An arginine juts from a helix of our target, an archaeal plasmid stabilization protein. It offers a partner two kinds of chemistry at once: a charged tip that donates hydrogen bonds, and a long stem that nonpolar groups can lean on. Nearby lie a second helix and the edge of a β-strand.

Here is the target: MGYKVQLHTDVSKYLAKLAKDAPKDAERCRDALRELGRDPFTSRSGVDISPWQGEEFDYRIRVGRHRFGYRVDKDEKTVLVDAGRLK

And here is our starting binder, a nanobody: QVQLVESGGGSVQAGGSLRLSCAASGKTSSIKTVGWFRQAPGKEREGVAALLIALNYTYYADSVKGRFTVSLDNAKNTVYLQMNSLKPEDTALYYCAATTEDLLESLEPENWDYWGQGTQVTVSA

Every structure and binding outcome we discuss comes from computer prediction, and none has been measured. We number straight along each chain, without an antibody scheme.

That arginine is the target's Arg34. At the outset, Tyr57 in the binder's CDR2 loop hydrogen-bonds to it, while its neighbour Leu55 rests on the target's other helix. The binder's CDR3 loop runs along the strand, with Asp102 and Leu104 pairing backbone to backbone with target Leu7 and Val5. Each mutant is made from the best design so far, which we call the parent sequence.

## Mutant 1: S106D

The model says S106D, in CDR3, leaves binding about where it was. Serine only grazes the target's Lys4, and so does aspartate, so the opposite charges never form a salt bridge. Binder Leu104 also loses its contact with target Leu7. We keep the starting sequence.

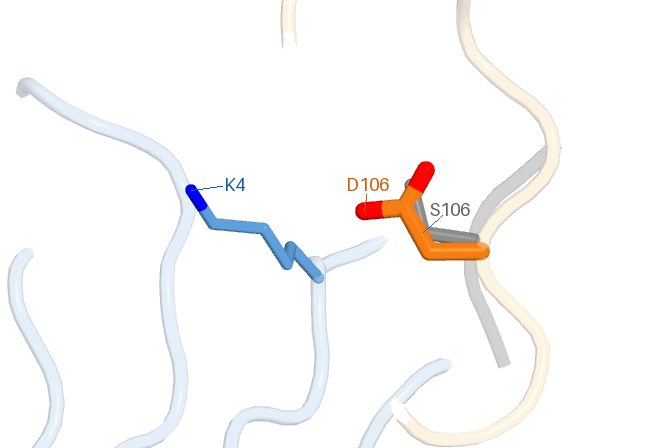
S106D beside target Lys4, with the old side chain in gray, the new one in orange and the target in blue. These views use one predicted model apiece and draw its polar contacts as dashes; only those that persist from model to model count as bonds in the text.

## Mutant 2: E101Q

Consider E101Q, which is predicted to improve binding. This CDR3 glutamate forms a salt bridge with target Lys4 and lies against Gln6. Glutamine keeps the Gln6 contact and hydrogen-bonds to the lysine instead, while binder Leu104 comes away from target Leu7.

Why would giving up a salt bridge help? Perhaps a neutral amide is cheaper to pull out of water than a carboxylate. E101Q joins the parent sequence.

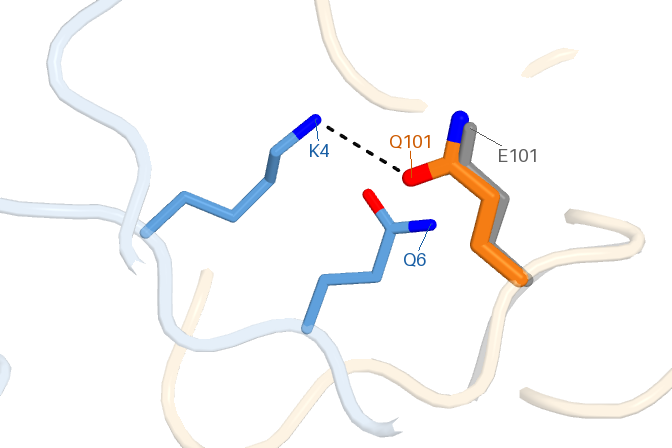
E101Q with target Lys4 and Gln6.

## Mutant 3: L52Y and L104F

Next come L52Y in CDR2 and L104F in CDR3. The predicted verdict is a loss. Tyrosine settles against target Leu7, which Leu52 hardly reaches, and phenylalanine keeps the leucine's target partners, Val5, Arg30, Leu33 and Arg34. But binder Gln101 lets go of target Lys4 and Gln6, and binder Asn111 leaves Lys4 too. The added bulk may displace part of CDR3, though we can't say which ring is responsible. We take neither.

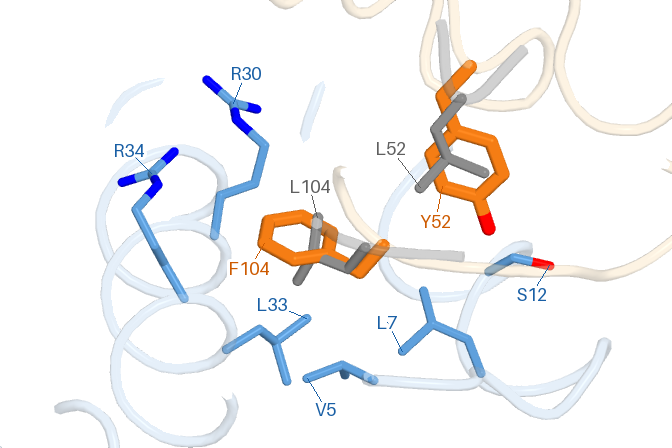
L52Y and L104F among target Val5, Leu7, Ser12, Arg30, Leu33 and Arg34.

## Mutant 4: L55T

Applied to this binder, L55T is predicted to be highly detrimental. In the parent sequence, this CDR2 leucine covers target Leu15 and Ala16, a nonpolar patch on a helix. With threonine, the model can't place the binder reliably, so we have no new contacts to read. A short, polar side chain is plausibly a poor cover for that patch. Leucine stays.

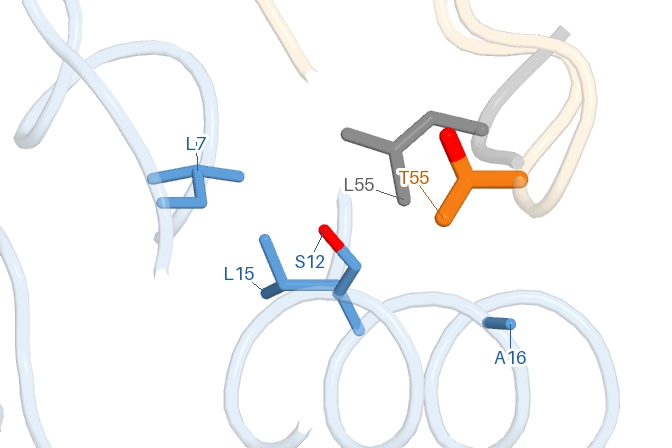
L55T with target Leu7, Ser12, Leu15 and Ala16.

## Mutant 5: E105D

The binder bearing E105D is predicted to stick about as well as the parent sequence. Glutamate at this CDR3 position leans on target Arg34. The shorter aspartate does the same and adds a salt bridge to it. Competition from water may leave that ion pair worth little, and we don't carry the mutation forward.

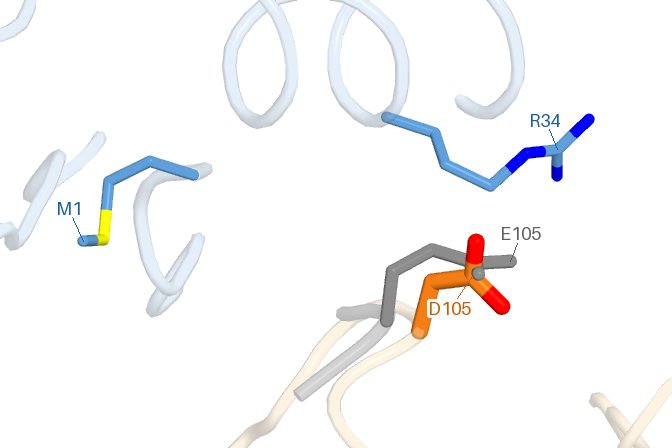
E105D with target Met1 and Arg34.

## Mutant 6: L52I and S106T

For the mutant with L52I and S106T, we'd expect binding to be far weaker than the parent sequence's. Isoleucine gives up the leucine's faint touch on target Leu7, while threonine draws closer to target Lys4 than serine does. Binder Leu55 gains a contact with target Ser12, and binder Gln101 a hydrogen bond to target Gln6, but binder Leu104 slips off Arg34. These mixed changes don't explain so large a drop. Both mutations are left behind.

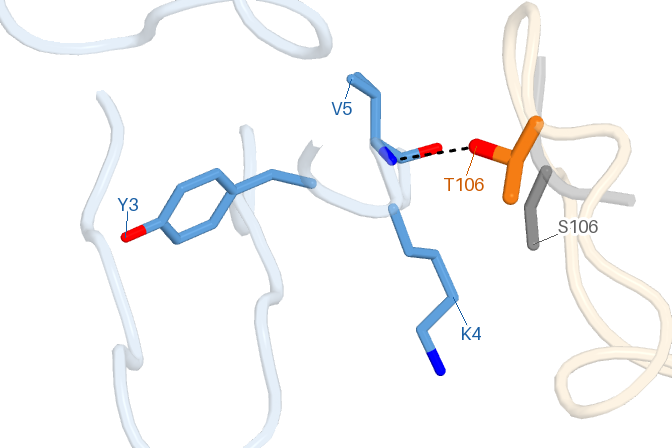
S106T with target Tyr3, Lys4 and Val5.

## Mutant 7: K32R

The model says K32R, in CDR1, strengthens the interface. Lysine brushes target Thr9, and arginine brushes both Thr9 and Ser12. Meanwhile, binder Leu55 comes to rest against that same serine. The direct contacts are too light to explain much, so the benefit may lie in how the neighbouring loops sit. K32R enters the parent sequence.

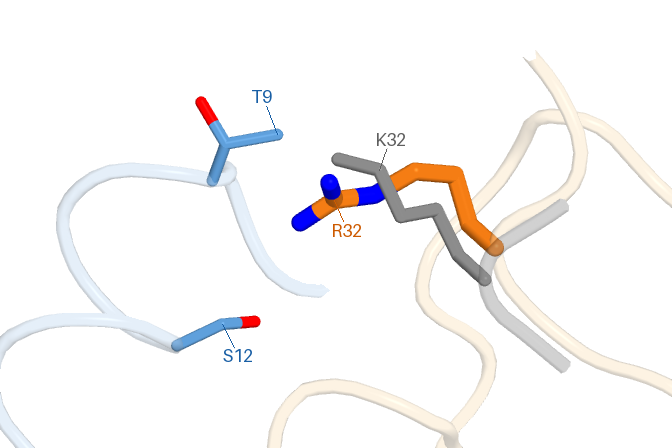
K32R with target Thr9 and Ser12.

## Mutant 8: Q101L and E105D

Consider Q101L with E105D, a pair predicted to leave binding much as it is. Leucine still lies against target Gln6 but can't hydrogen-bond to Lys4, which finds a bond with binder Asn111 instead. Aspartate, like glutamate, rests on target Arg34. So the hydrogen bond from position 101 looks dispensable, which fits the idea that E101Q helps by shedding a charge. The parent sequence stands.

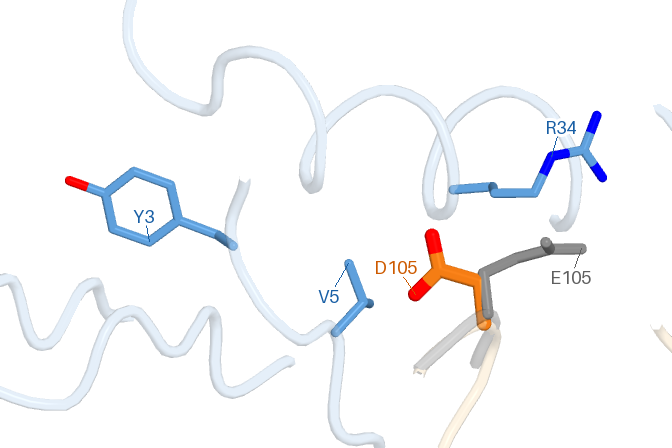
E105D with target Tyr3, Val5 and Arg34.

## Mutant 9: L52I and A54I

Now we have L52I and A54I, both in CDR2. The computed verdict is a heavy loss. Ala54 only skims target Ser12 and Ala16, whereas isoleucine there presses on Ser12 and Lys13. Ile52 again finds no lasting partner. Binder Leu103 gains contact with target Gln6, but binder Tyr57 loses its hydrogen bond to Arg34, and Leu104 parts from target Arg30.

Both mutants containing L52I fare badly, so branching next to the backbone may be awkward there, although we never see that mutation alone. We discard the pair.

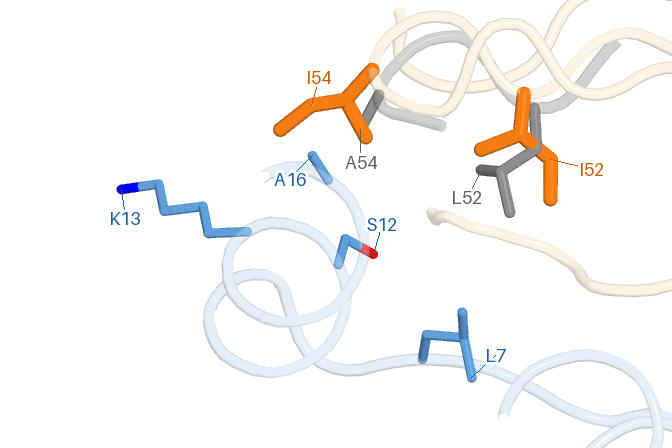
L52I and A54I with target Leu7, Ser12, Lys13 and Ala16.

## Mutant 10: A54I and Y57F

Applied together, A54I and Y57F are predicted to benefit binding. Ile54 again fills out the alanine's light contact, meeting target Ser12 and Lys13. Phenylalanine lacks the hydroxyl that bonds to Arg34, and its ring lies against both target Arg30 and Arg34.

CDR3 adjusts as well. The backbone of Leu104 hydrogen-bonds to Arg34, and Glu105 trades its packing on that arginine for a salt bridge while pairing its backbone with target Val5. Binder Leu55 loses target Ser12. We can't divide the credit, but this adds to our suspicion of L52I in the previous mutant. Both mutations join the parent sequence.

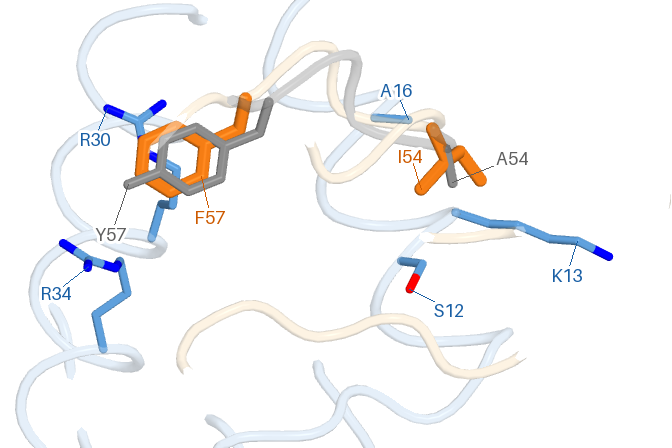
A54I and Y57F with target Ser12, Lys13, Ala16, Arg30 and Arg34.

## Mutant 11: Y59T and L104I

The binder bearing Y59T and L104I is expected to stick far less well than the parent sequence. In CDR2, Tyr59 lies against target Arg34, and threonine offers a hydrogen bond instead. In CDR3, isoleucine keeps target Val5, Leu7 and Arg30 but loses the leucine's hold on Leu33 and Arg34. Binder Phe57 also leaves Arg34, although the Thr58 backbone and Glu105 pick up contacts with it. The likely lesson is that these replacements can't make up for the large nonpolar groups around that arginine. We keep neither mutation.

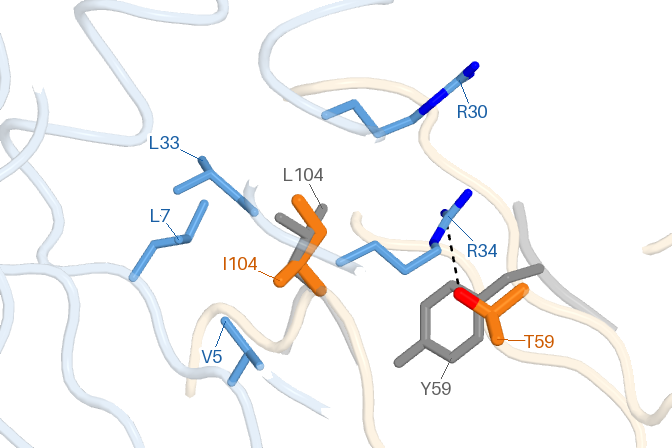
Y59T and L104I with target Val5, Leu7, Arg30, Leu33 and Arg34.

## Mutant 12: I54H and E105D

With I54H and E105D, we'd expect much weaker binding. Histidine abandons the isoleucine's place on target Ser12 and Lys13 and just reaches Ala16. Aspartate stays against target Val5 and Arg34, but without the backbone pairing or the salt bridge. Binder Phe57 moves from Arg34 to target Leu15 and Ala26, and the hydrogen bonds from binder Gln101 to Lys4 and from Leu104 to Arg34 disappear.

E105D is neutral in an earlier background, which points toward histidine, but Glu105 now has more to lose. The parent sequence is unchanged.

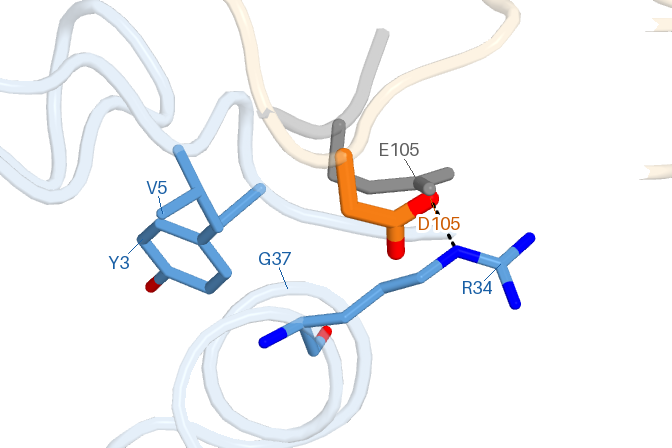
E105D with target Tyr3, Val5, Arg34 and Gly37.

## Mutant 13: D102W and S106Q

The model says D102W with S106Q greatly weakens the interface. In the parent sequence, Asp102 pairs with the backbone of target Leu7 and hydrogen-bonds to Ser12, and Ser106 now rests on target Lys4. The mutant yields no trustworthy arrangement of the complex. Tryptophan may be too large for the aspartate's polar niche, but glutamine could contribute. We drop both.

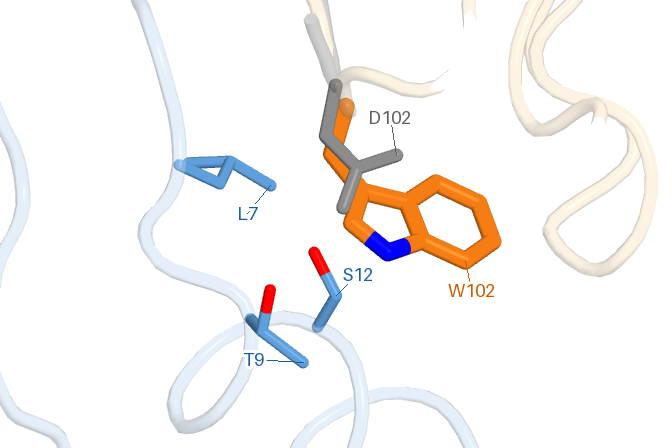
D102W with target Leu7, Thr9 and Ser12.

## Mutant 14: E105R and S106G

Consider E105R with S106G, which together are predicted to improve binding. Arginine gives up the glutamate's salt bridge and puts a positive charge near target Arg34. Yet it keeps the pairing with target Val5, lies along Val5, Arg34 and Gly37, and hydrogen-bonds to the backbone of Tyr3 and Gly37. Glycine retains little of the serine's contact with target Lys4, and binder Ile54 extends onto target Ala16.

The new hydrogen bonds may outweigh the repulsion, and glycine may let the loop bend to suit. We can't separate those effects, and both mutations go forward.

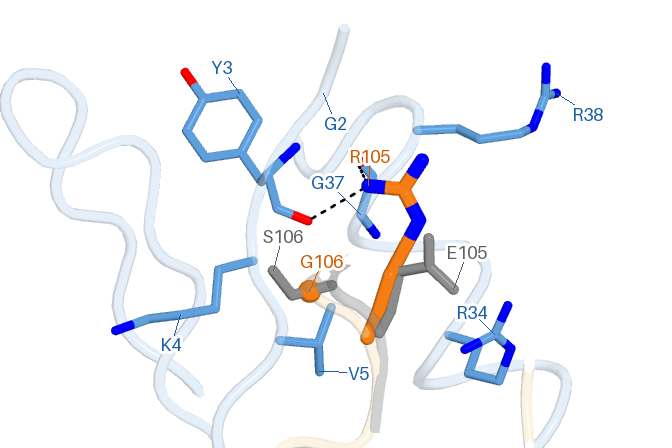
E105R and S106G with target Gly2, Tyr3, Lys4, Val5, Arg34, Gly37 and Arg38.

## Mutant 15: D102S

We turn to D102S. The predicted verdict is a large loss. Serine preserves the backbone pairing with target Leu7 and nestles against that residue, but the hydrogen bond to target Ser12 is gone. Binder Leu104 stops packing on Arg34, and the charge of binder Arg105 moves away from it. With serine and the tryptophan mutant both faring badly, we can infer that this spot suits aspartate's particular reach and charge. Asp102 stays.

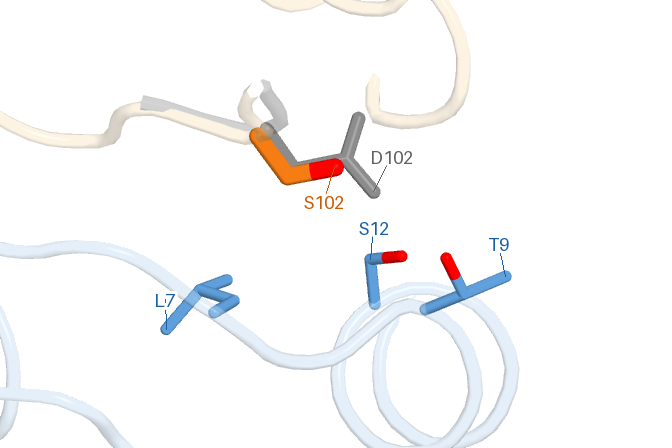
D102S with target Leu7, Thr9 and Ser12.

## Mutant 16: F57Q and N111W

Applied to this binder, F57Q and N111W are predicted to be severely detrimental. Glutamine hydrogen-bonds to target Arg30 and Arg34, but loses the ring's packing on Arg34. In CDR3, tryptophan touches target Lys4 without the asparagine's hydrogen bond. The whole binder shifts, taking Ile54 off target Ala16 and Tyr59 off Arg34. Either mutation could drive that movement, and we keep neither.

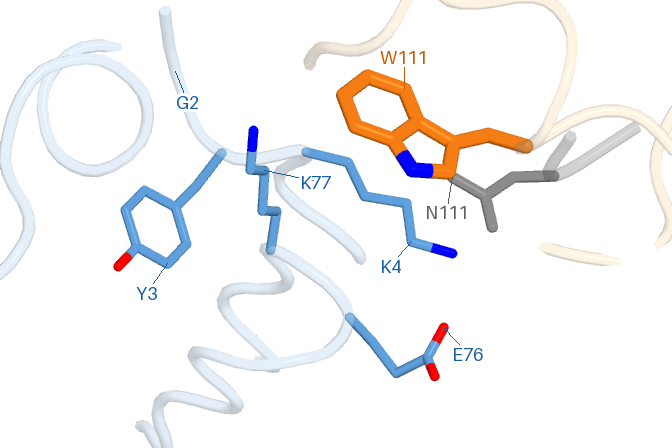
N111W with target Gly2, Tyr3, Lys4, Glu76 and Lys77.

## What this target wants

Our best design is mutant 14, which carries K32R, A54I, Y57F, E101Q, E105R and S106G. It is predicted to bind far better than the start, and its interface is modelled with confidence.

Here is its sequence: QVQLVESGGGSVQAGGSLRLSCAASGKTSSIRTVGWFRQAPGKEREGVAALLIILNFTYYADSVKGRFTVSLDNAKNTVYLQMNSLKPEDTALYYCAATTQDLLRGLEPENWDYWGQGTQVTVSA

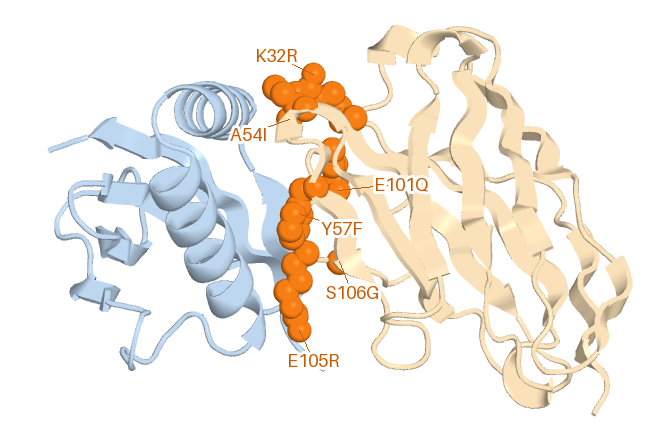
The final complex, with the target in pale blue, the binder in pale orange and the side chains that differ from the start as orange spheres.

The predictions favor a CDR3 that pairs with the target's strand through the backbone at positions 102, 104 and 105. They favor aspartate at 102, bonding to target Ser12, and leucine at 104, spanning strand and helix. Arginine at 105, accompanied by glycine at 106, reaches further target backbone. At 101 they prefer an uncharged residue beside target Lys4, which binder Leu103 and Asn111 also touch.

In CDR2, they favor isoleucine at 54 and leucine at 55 on the helix around target Ala16, and aromatic rings at 57 and 59 against Arg34. In CDR1, arginine at 32 does better than lysine.

The clearest things to avoid are threonine at 55 and serine at 102. With less certainty, because the mutations come in pairs, the predictions also discourage replacing Leu52 or Leu104, putting histidine at 54 or tryptophan at 102 or 111, and exchanging the rings at 57 and 59 for polar side chains. As for Arg34, the predictions favor surrounding it with close packing, and the best design makes no salt bridge to it at all.